# Fitting a nanobody to a methionine-rich patch

How do you grip a surface where greasy side chains sit right beside exposed backbone? The target here, a MarR family winged helix-turn-helix transcriptional regulator from Roseomonas, poses that problem. Its Gly48–Met49–Met50 loop lies between helices, offering flexible methionines to pack against and peptide groups that need either water or a hydrogen-bonding partner.

Target: MRDLNRAIQRHLQARLQPHGVAPGAWYFLRVLWEEDGITQRDLARRVGMMEPTAVIALRGIEAQGWIHRVRSETDKRKVHIFLTAAGRDLREVLVPEAHEVNALATRNLSEDEARMLRALLRRARANFPAGD

Starting nanobody: EVQLVESGGGLVQPGGSLRLSCAASGYSVSSDENGWYRQAPGKGREFVAAIGWDGMIYYADSVKGRFTISRDNSKNTVYLQMNSLRAEDTAVYYCAAYIRRGKVLYYWGQGTQVTVSS

A model of the two together, with the target as the first chain:
């Protein structure tokens, strides 16, 4: 499983690079497309980073015009992350690229084999607790 | 038990180089985030560099282009190559690990002194 995941990540990065998407940015954007307005701390947890590391990554994404950060008025220790219009629109560009990588990963599998693989991966994943 | 042991600090002249090592035990450096922080006298602890679970690498602006973080999974060790050192790089350097095992756990090494002085 590790070798497949690494191959998928390499191909995804190669497809994202022409769109100006820095390494790592995909993981942040993917979470934000599901939960816009998430706190910076919770976003860092979702992507598996210490918050200071996530801050550096998010500053890069903000500089590209895809997100903006808003400090909470009620708790100044909280920073919320929002997609811009450009960041929301980027989903339509990048999700097809991710689908192409997934298609490459399964291109030599029958439809039944691909369905079975997805079912087996879901069963294997269920052995791990729900995330943080 | 998770342990992080830094080494490689010392006294060096401006423009010089040092390589810091962080020997990790109790977890695999390939599975989680590892990073370097530093603390100069009278200042708070400052982010320097991090390498994530999938190889993503981040640097503070003040060290970008001069410092390189890397890891050797076979030795379970994280490195910080520091080139073109400046007086403002003088600090105690700490290795850090961010480990997610149902809950978030942070681990720090004891630190290694880096002094840049002519």
């Amino acid at each position: 499983m590790r070798d497949l995941n690494r191959a998928i990540q390499r191909h995804l990065q190669a497809r994202l690079q022409p769109h100006g998407v820095a390494p790592g940015a995909w993981y942040f954007l993917r979470v934000l497309w599901e939960e816009d307005g998430i706190t910076q701390r919770d976003l860092a947890r979702r992507v598996g980073m210490m918050e200071p590391t996530a801050v550096i990554a998010l500053r890069g994404i903000e500089a590209q015009g895809w997100i903006h950060r808003v400090r909470s008025e009620t708790d100044k220790r909280k920073v919320h992350i929002f997609l811009t219009a450009a960041g929301r629109d980027l989903r339509e560009v990048l999700v097809p690229e991710a689908h192409e990588v997934n298609a490459l990963a399964t291109r030599n599998l029958s439809e039944d084999e691909a369905r079975m693989l997805r079912a087996l991966l879901r069963r294997a994943r269920a052995n791990f607790p729900a995330g943080d | 038990e998770v342990q992080l042991v830094e080494s490689g600090g010392g006294l060096v002249q401006p423009g010089g180089s040092l390589r810091l090592s962080c020997a990790a035990s109790g977890y695999s450096v390939s599975s989680d985030e590892n990073g370097w922080y530093r603390q100069a006298p009278g200042k708070g602890r400052e982010f320097v560099a991090a390498i994530g679970w999938d190889g993503m690498i981040y640097y503070a602006d003040s060290v970008k282009g001069r410092f390189t973080i890397s890891r050797d999974n076979s030795k379970n060790t994280v490195y910080l190559q520091m080139n073109s050192l400046r007086a403002e790089d003088t600090a105690v350097y700490y290795c850090a690990a961010y480990i997610r095992r149902g809950k978030v756990l942070y681990y720090w090494g004891q630190g290694t002194q880096v002094t840049v002085s002519s």

All structures and changes in binding described here are computed, not measured. Mutations are always in the nanobody, which is numbered sequentially rather than by an antibody scheme.

## CDR2 and the CDR3 loop

First up is Y58T/G102L, and the predicted call is reduced binding. The nanobody's Tyr58, in CDR2, packs against the target's Met49, Thr53, Ile56 and Ala57, while its Gly102, in CDR3, only grazes the target's Asp132. The mutant has no reliable docked structure. Threonine probably cannot cover what the ring does, but two changes share the blame, and neither is kept.

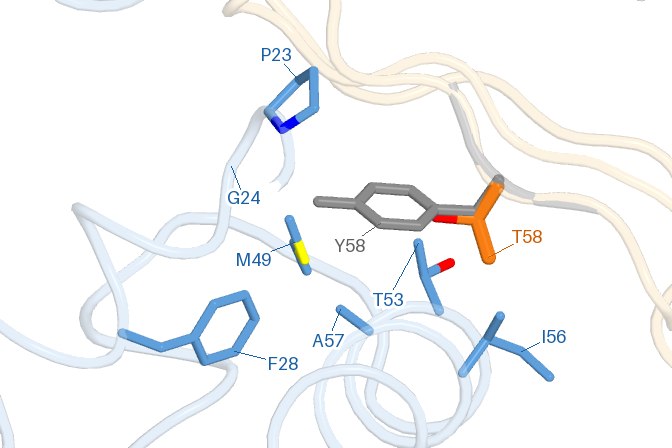
Y58T overlaid on the earlier pose near target Met49, Thr53, Ile56 and Ala57, with the old side chain gray, the new one orange and target residues blue. These views use one predicted model apiece and draw its polar contacts as dashes; the text goes by what most predictions agree on, which may be fewer bonds.

After K103R, the modelled interface is about as stable as before. This CDR3 lysine only brushes the target's Asp132, and arginine finds no lasting partner. Trading one positive charge for another at the fringe seems to matter little, so the starting design stays.

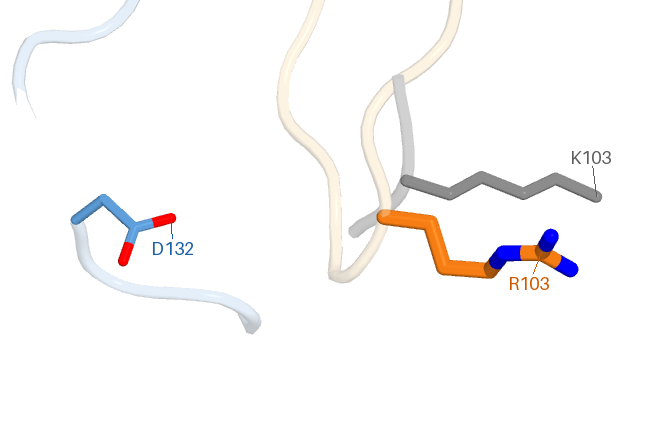
K103R with target Asp132.

In a word, the prediction for G52W/M56I is better. In CDR2, Gly52 has no steady contact, whereas tryptophan lies against the target's Tyr27, Val47 and Met49 and hydrogen-bonds to the backbone of its Gly48. Position 56 shifts from target Gly24 to Pro23.

Elsewhere, the nanobody's Ser30 gains a backbone hydrogen bond to target Arg6, its Glu33 stops packing on target Met49, and its Trp53 loses a hydrogen bond to the target's Val47 backbone. An indole, with a broad face and an NH donor, suits this mixed surface, though its contribution cannot be separated from the isoleucine's. Both mutations carry forward.

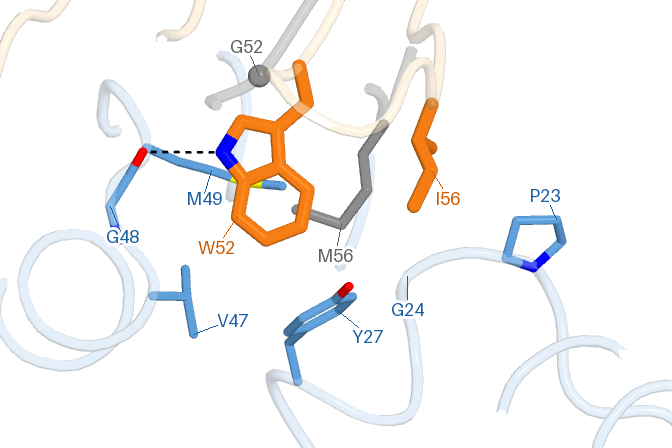
G52W/M56I among target Pro23, Gly24, Tyr27, Val47, Gly48 and Met49.

Set A50P/Y58H against the best design so far, and the predicted advantage goes to the existing design by a wide margin. The nanobody's Ala50 rests on target Thr53, part of the patch its Tyr58 covers, and the mutant cannot be placed with confidence. Proline may distort the strand, or histidine may be too small and polar to replace tyrosine.

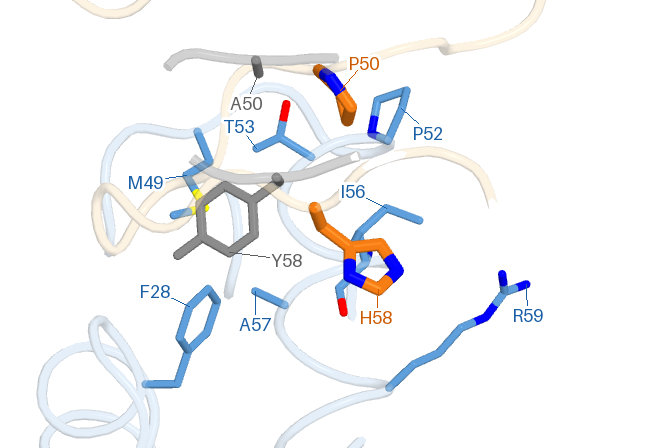
A50P/Y58H overlaid on the earlier pose, near target Met49, Pro52, Thr53, Ile56 and Ala57.

Next comes G102E, which is predicted to reduce binding sharply. The nanobody's Gly102 has no steady target contact in this design, yet with glutamate there, no convincing complex emerges. The contacts do not explain this result.

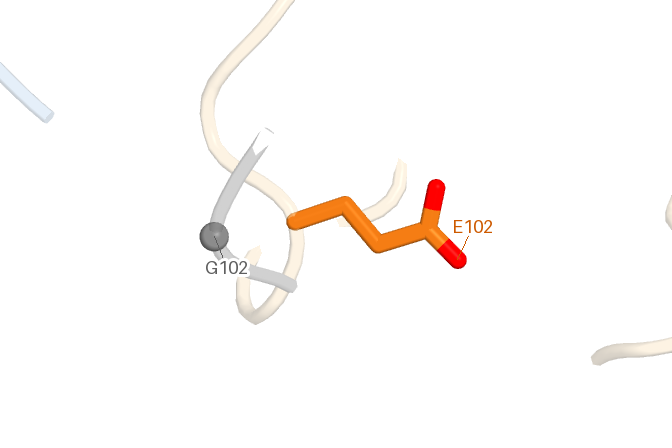
G102E overlaid on the earlier pose, with no target residue close enough to draw.

## Around the target's Met50 and Thr53

With E33K, the interface is expected to be far less stable. Glu33, in CDR1, hydrogen-bonds to the target's Met50 backbone and to its Thr53, and packs against both. The lysine mutant has no dependable pose. A carboxylate accepts hydrogen bonds while lysine's ammonium can only donate them, so the swap probably leaves the target's donors without a partner.

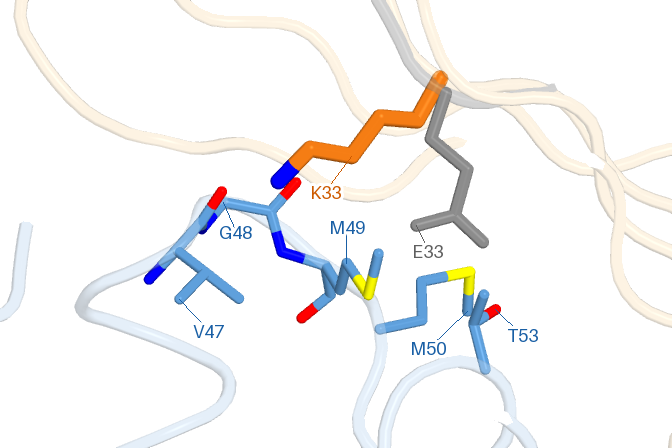
E33K overlaid on the earlier pose, beside target Met49, Met50 and Thr53.

The short version of the A96W prediction is much worse. Ala96, at the base of CDR3, just reaches the target's Met50, and tryptophan leaves the binding mode unresolved. That methionine is already surrounded by the nanobody's Tyr37, Tyr98, Tyr106 and Trp108, so there may be no room for another ring.

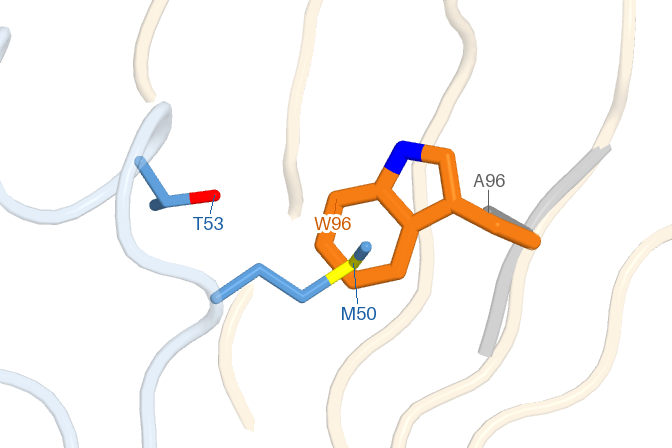
A96W overlaid on the earlier pose, next to target Met50 and Thr53.

Between I56V/Y58M and the best design so far, predicted binding strongly favors the latter. The mutations shorten the isoleucine touching target Pro23 and remove the ring spanning target Met49, Thr53, Ile56 and Ala57. No credible pose remains. Both replacements are hydrophobic, which suggests that greasiness alone is not enough at one or both positions.

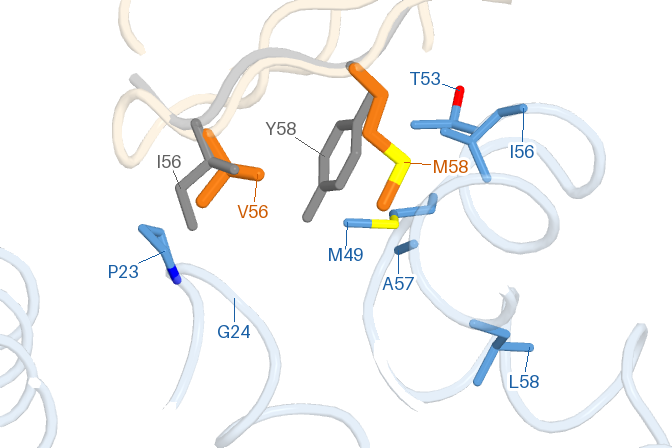
I56V/Y58M overlaid on the earlier pose, with target Pro23, Met49, Thr53, Ile56 and Ala57.

For E33W/Y58D, the predicted call is greatly reduced binding. The nanobody gives up the carboxylate bonded to target Met50 and Thr53 and puts a charge where its tyrosine covered a largely nonpolar patch. Either change could account for the lack of a well-defined complex, and neither carries forward.

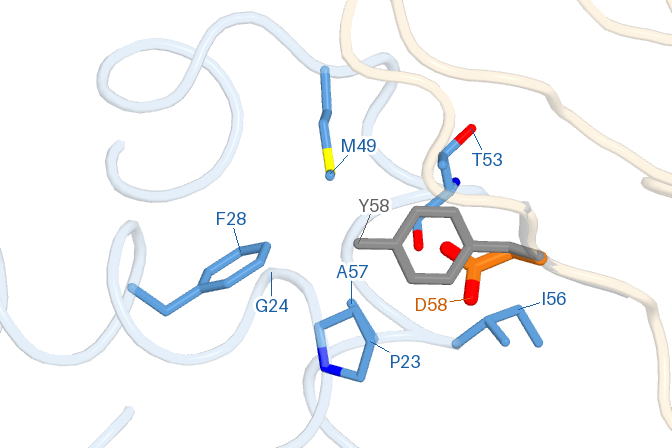
Y58D from the E33W/Y58D mutant, overlaid on the earlier pose near target Met49, Thr53, Ile56 and Ala57.

## CDR2 beside the target's Tyr27

After W52Y, the interface is predicted to be much less stable. The nanobody's Trp52 packs against target Tyr27, Val47 and Met49 and bonds to the Gly48 backbone, while the tyrosine version cannot be docked reliably. Being aromatic is evidently not sufficient. Tyrosine has a smaller ring and carries its donor in a different place, so it probably cannot reproduce the indole's fit.

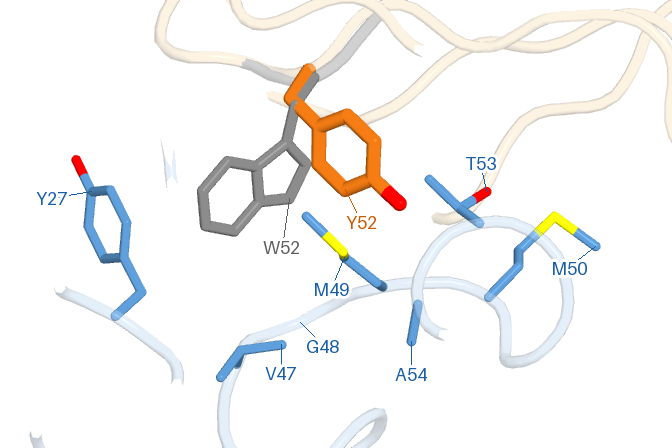
W52Y overlaid on the earlier pose, among target Tyr27, Val47, Gly48 and Met49.

Summed up in a word, D54I is predicted to be better. Asp54, in CDR2, hydrogen-bonds to the target's Tyr27, and isoleucine packs against that residue instead. The nanobody's Glu33 regains target Met49, and its Trp52 gains a hydrogen bond to the target's Val47 backbone. In exchange, its Ser30 lets go of target Arg6 and its Trp53 leaves target Tyr27.

Why might giving up a hydrogen bond help? Aspartate pays heavily to shed water, and one bond may not repay that cost, whereas isoleucine benefits from being buried against a ring. D54I joins the best design so far.

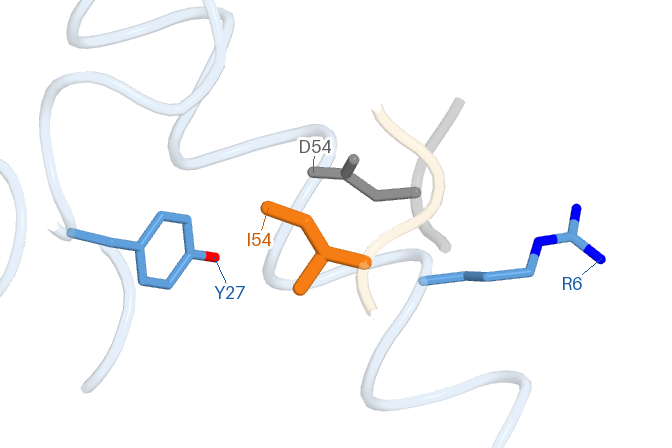
D54I with target Tyr27 and Arg6.

## CDR3 and the target's helical patch

In Y106T versus the best design so far, the predicted advantage goes to the mutant. Tyrosine and threonine at this CDR3 position both pack against the target's Met50, so the contacts offer no explanation. A smaller side chain might ease crowding around the methionine, but that is a guess. The threonine is kept.

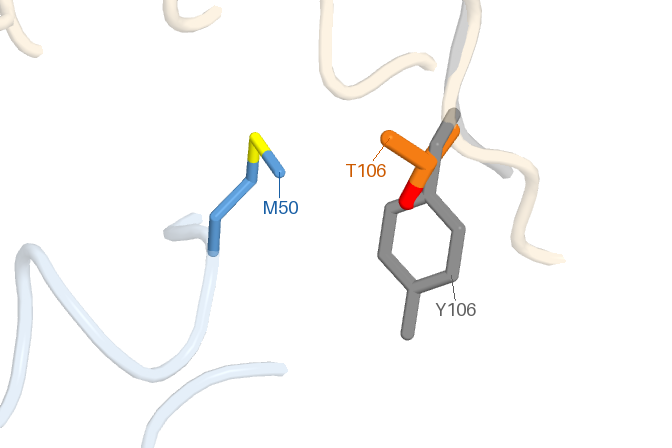
Y106T beside target Met50.

Now for Y58E, where the predicted call is a steep drop in binding. The tyrosine's packing on target Met49, Thr53, Ile56 and Ala57 gives way to no trustworthy pose at all. With only one mutation, the effect can be pinned on position 58. A carboxylate is presumably a poor cover for this mostly nonpolar stretch.

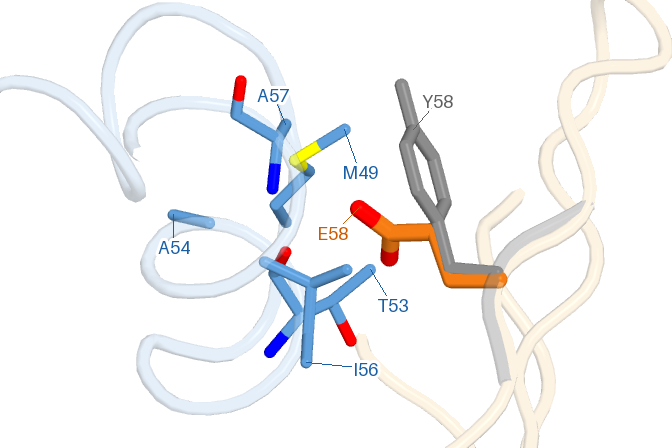
Y58E overlaid on the earlier pose, facing target Met49, Thr53, Ile56 and Ala57.

When G102E is made in the current design, the computed interface is about as stable as before. The glycine skims target Pro129 and Ala130, glutamate skims only Pro129, and the nanobody's Ser31 picks up a hydrogen bond to target Arg2. The mutation is not kept. Since it fared far worse before D54I and Y106T, its effect seems to depend on the rest of the design, and the earlier result is no general rule against glutamate here.

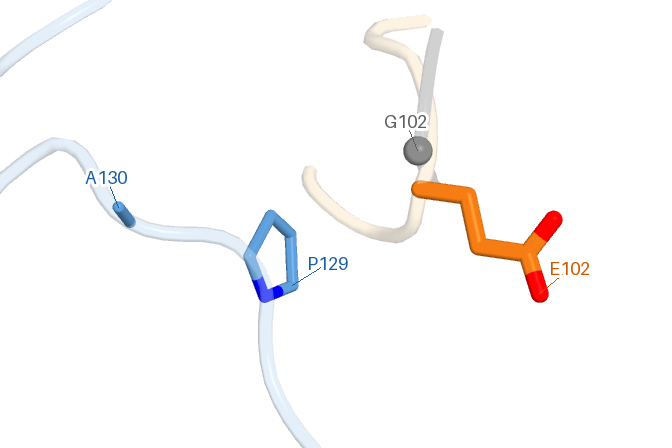
G102E near target Pro129 and Ala130.

The brief verdict on Y58S is much worse predicted binding. Serine keeps a hydroxyl but drops the ring that lies across target Met49, Thr53, Ile56 and Ala57, and the complex again fails to take a clear shape. Serine is uncharged, so charge cannot be the whole story at this position. Loss of the broad tyrosine surface fits every substitution tried here.

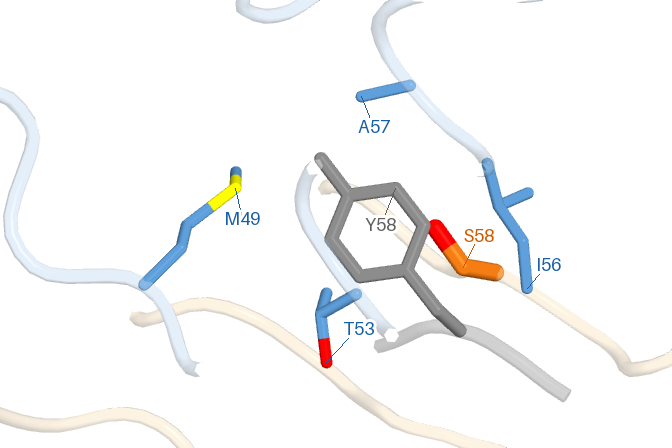
Y58S overlaid on the earlier pose, facing target Met49, Thr53, Ile56 and Ala57.

G102E/V104A against the best design so far comes out as a predicted tie. Glutamate again only brushes target Pro129, while shrinking the nanobody's Val104 to alanine removes its packing against target Arg45. Because G102E alone is also neutral in this design, the valine's contact appears dispensable. Neither mutation is adopted.

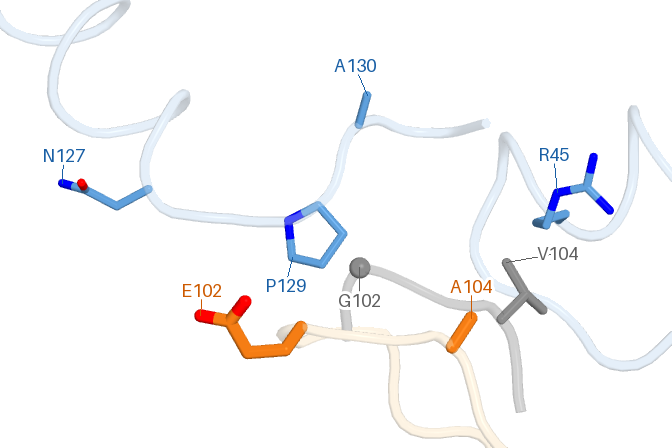
G102E/V104A with target Arg45, Pro129 and Ala130.

## The whole interface

The best design overall carries G52W/D54I/M56I/Y106T. It is predicted to bind far better than the starting nanobody, though confidence in its modelled interface is only moderate.

Final nanobody: EVQLVESGGGLVQPGGSLRLSCAASGYSVSSDENGWYRQAPGKGREFVAAIWWIGIIYYADSVKGRFTISRDNSKNTVYLQMNSLRAEDTAVYYCAAYIRRGKVLTYWGQGTQVTVSS

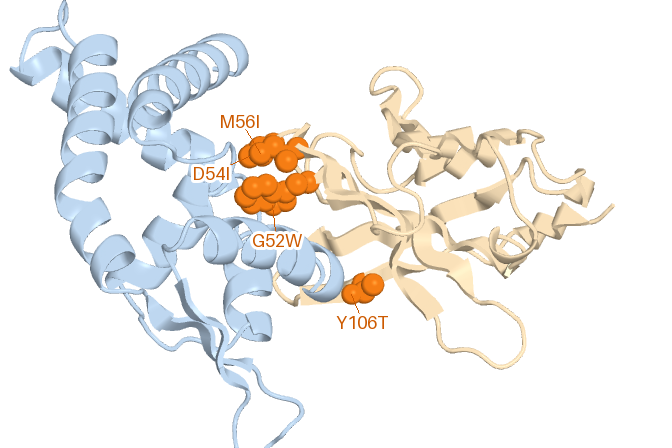
The final complex, with the target pale blue, the nanobody pale orange and side chains that differ from the start shown as orange spheres.

What does this target want from a binder? The predictions favor a hydrophobic CDR2 supported by a few well-placed hydrogen bonds. Position 52 calls for tryptophan, which in the final model touches target Gly24, Tyr27, Phe28, Val47 and Met49 and bonds to the Val47 backbone. Position 58 calls for tyrosine across target Met49, Thr53, Ile56 and Ala57, and position 33 for an acceptor such as glutamate facing the target's Met50 backbone and Thr53. Isoleucine is favored over aspartate at 54, against target Tyr27. Isoleucine at 56 fits beside target Pro23, though its own benefit is untested.

The nanobody's Tyr37, Phe47, Tyr98 and Trp108 supply further packing along the target's Met50–Ile56 stretch, but none is varied here. Near target Met50, the predictions prefer modest side chains at 96 and 106, namely alanine and threonine. They argue against a positive charge at 33, a bulky ring at 96, a smaller ring at 52, and small or acidic replacements at 58. The substitutions tried at 102 to 104, on the edge of the interface, bring no predicted gain.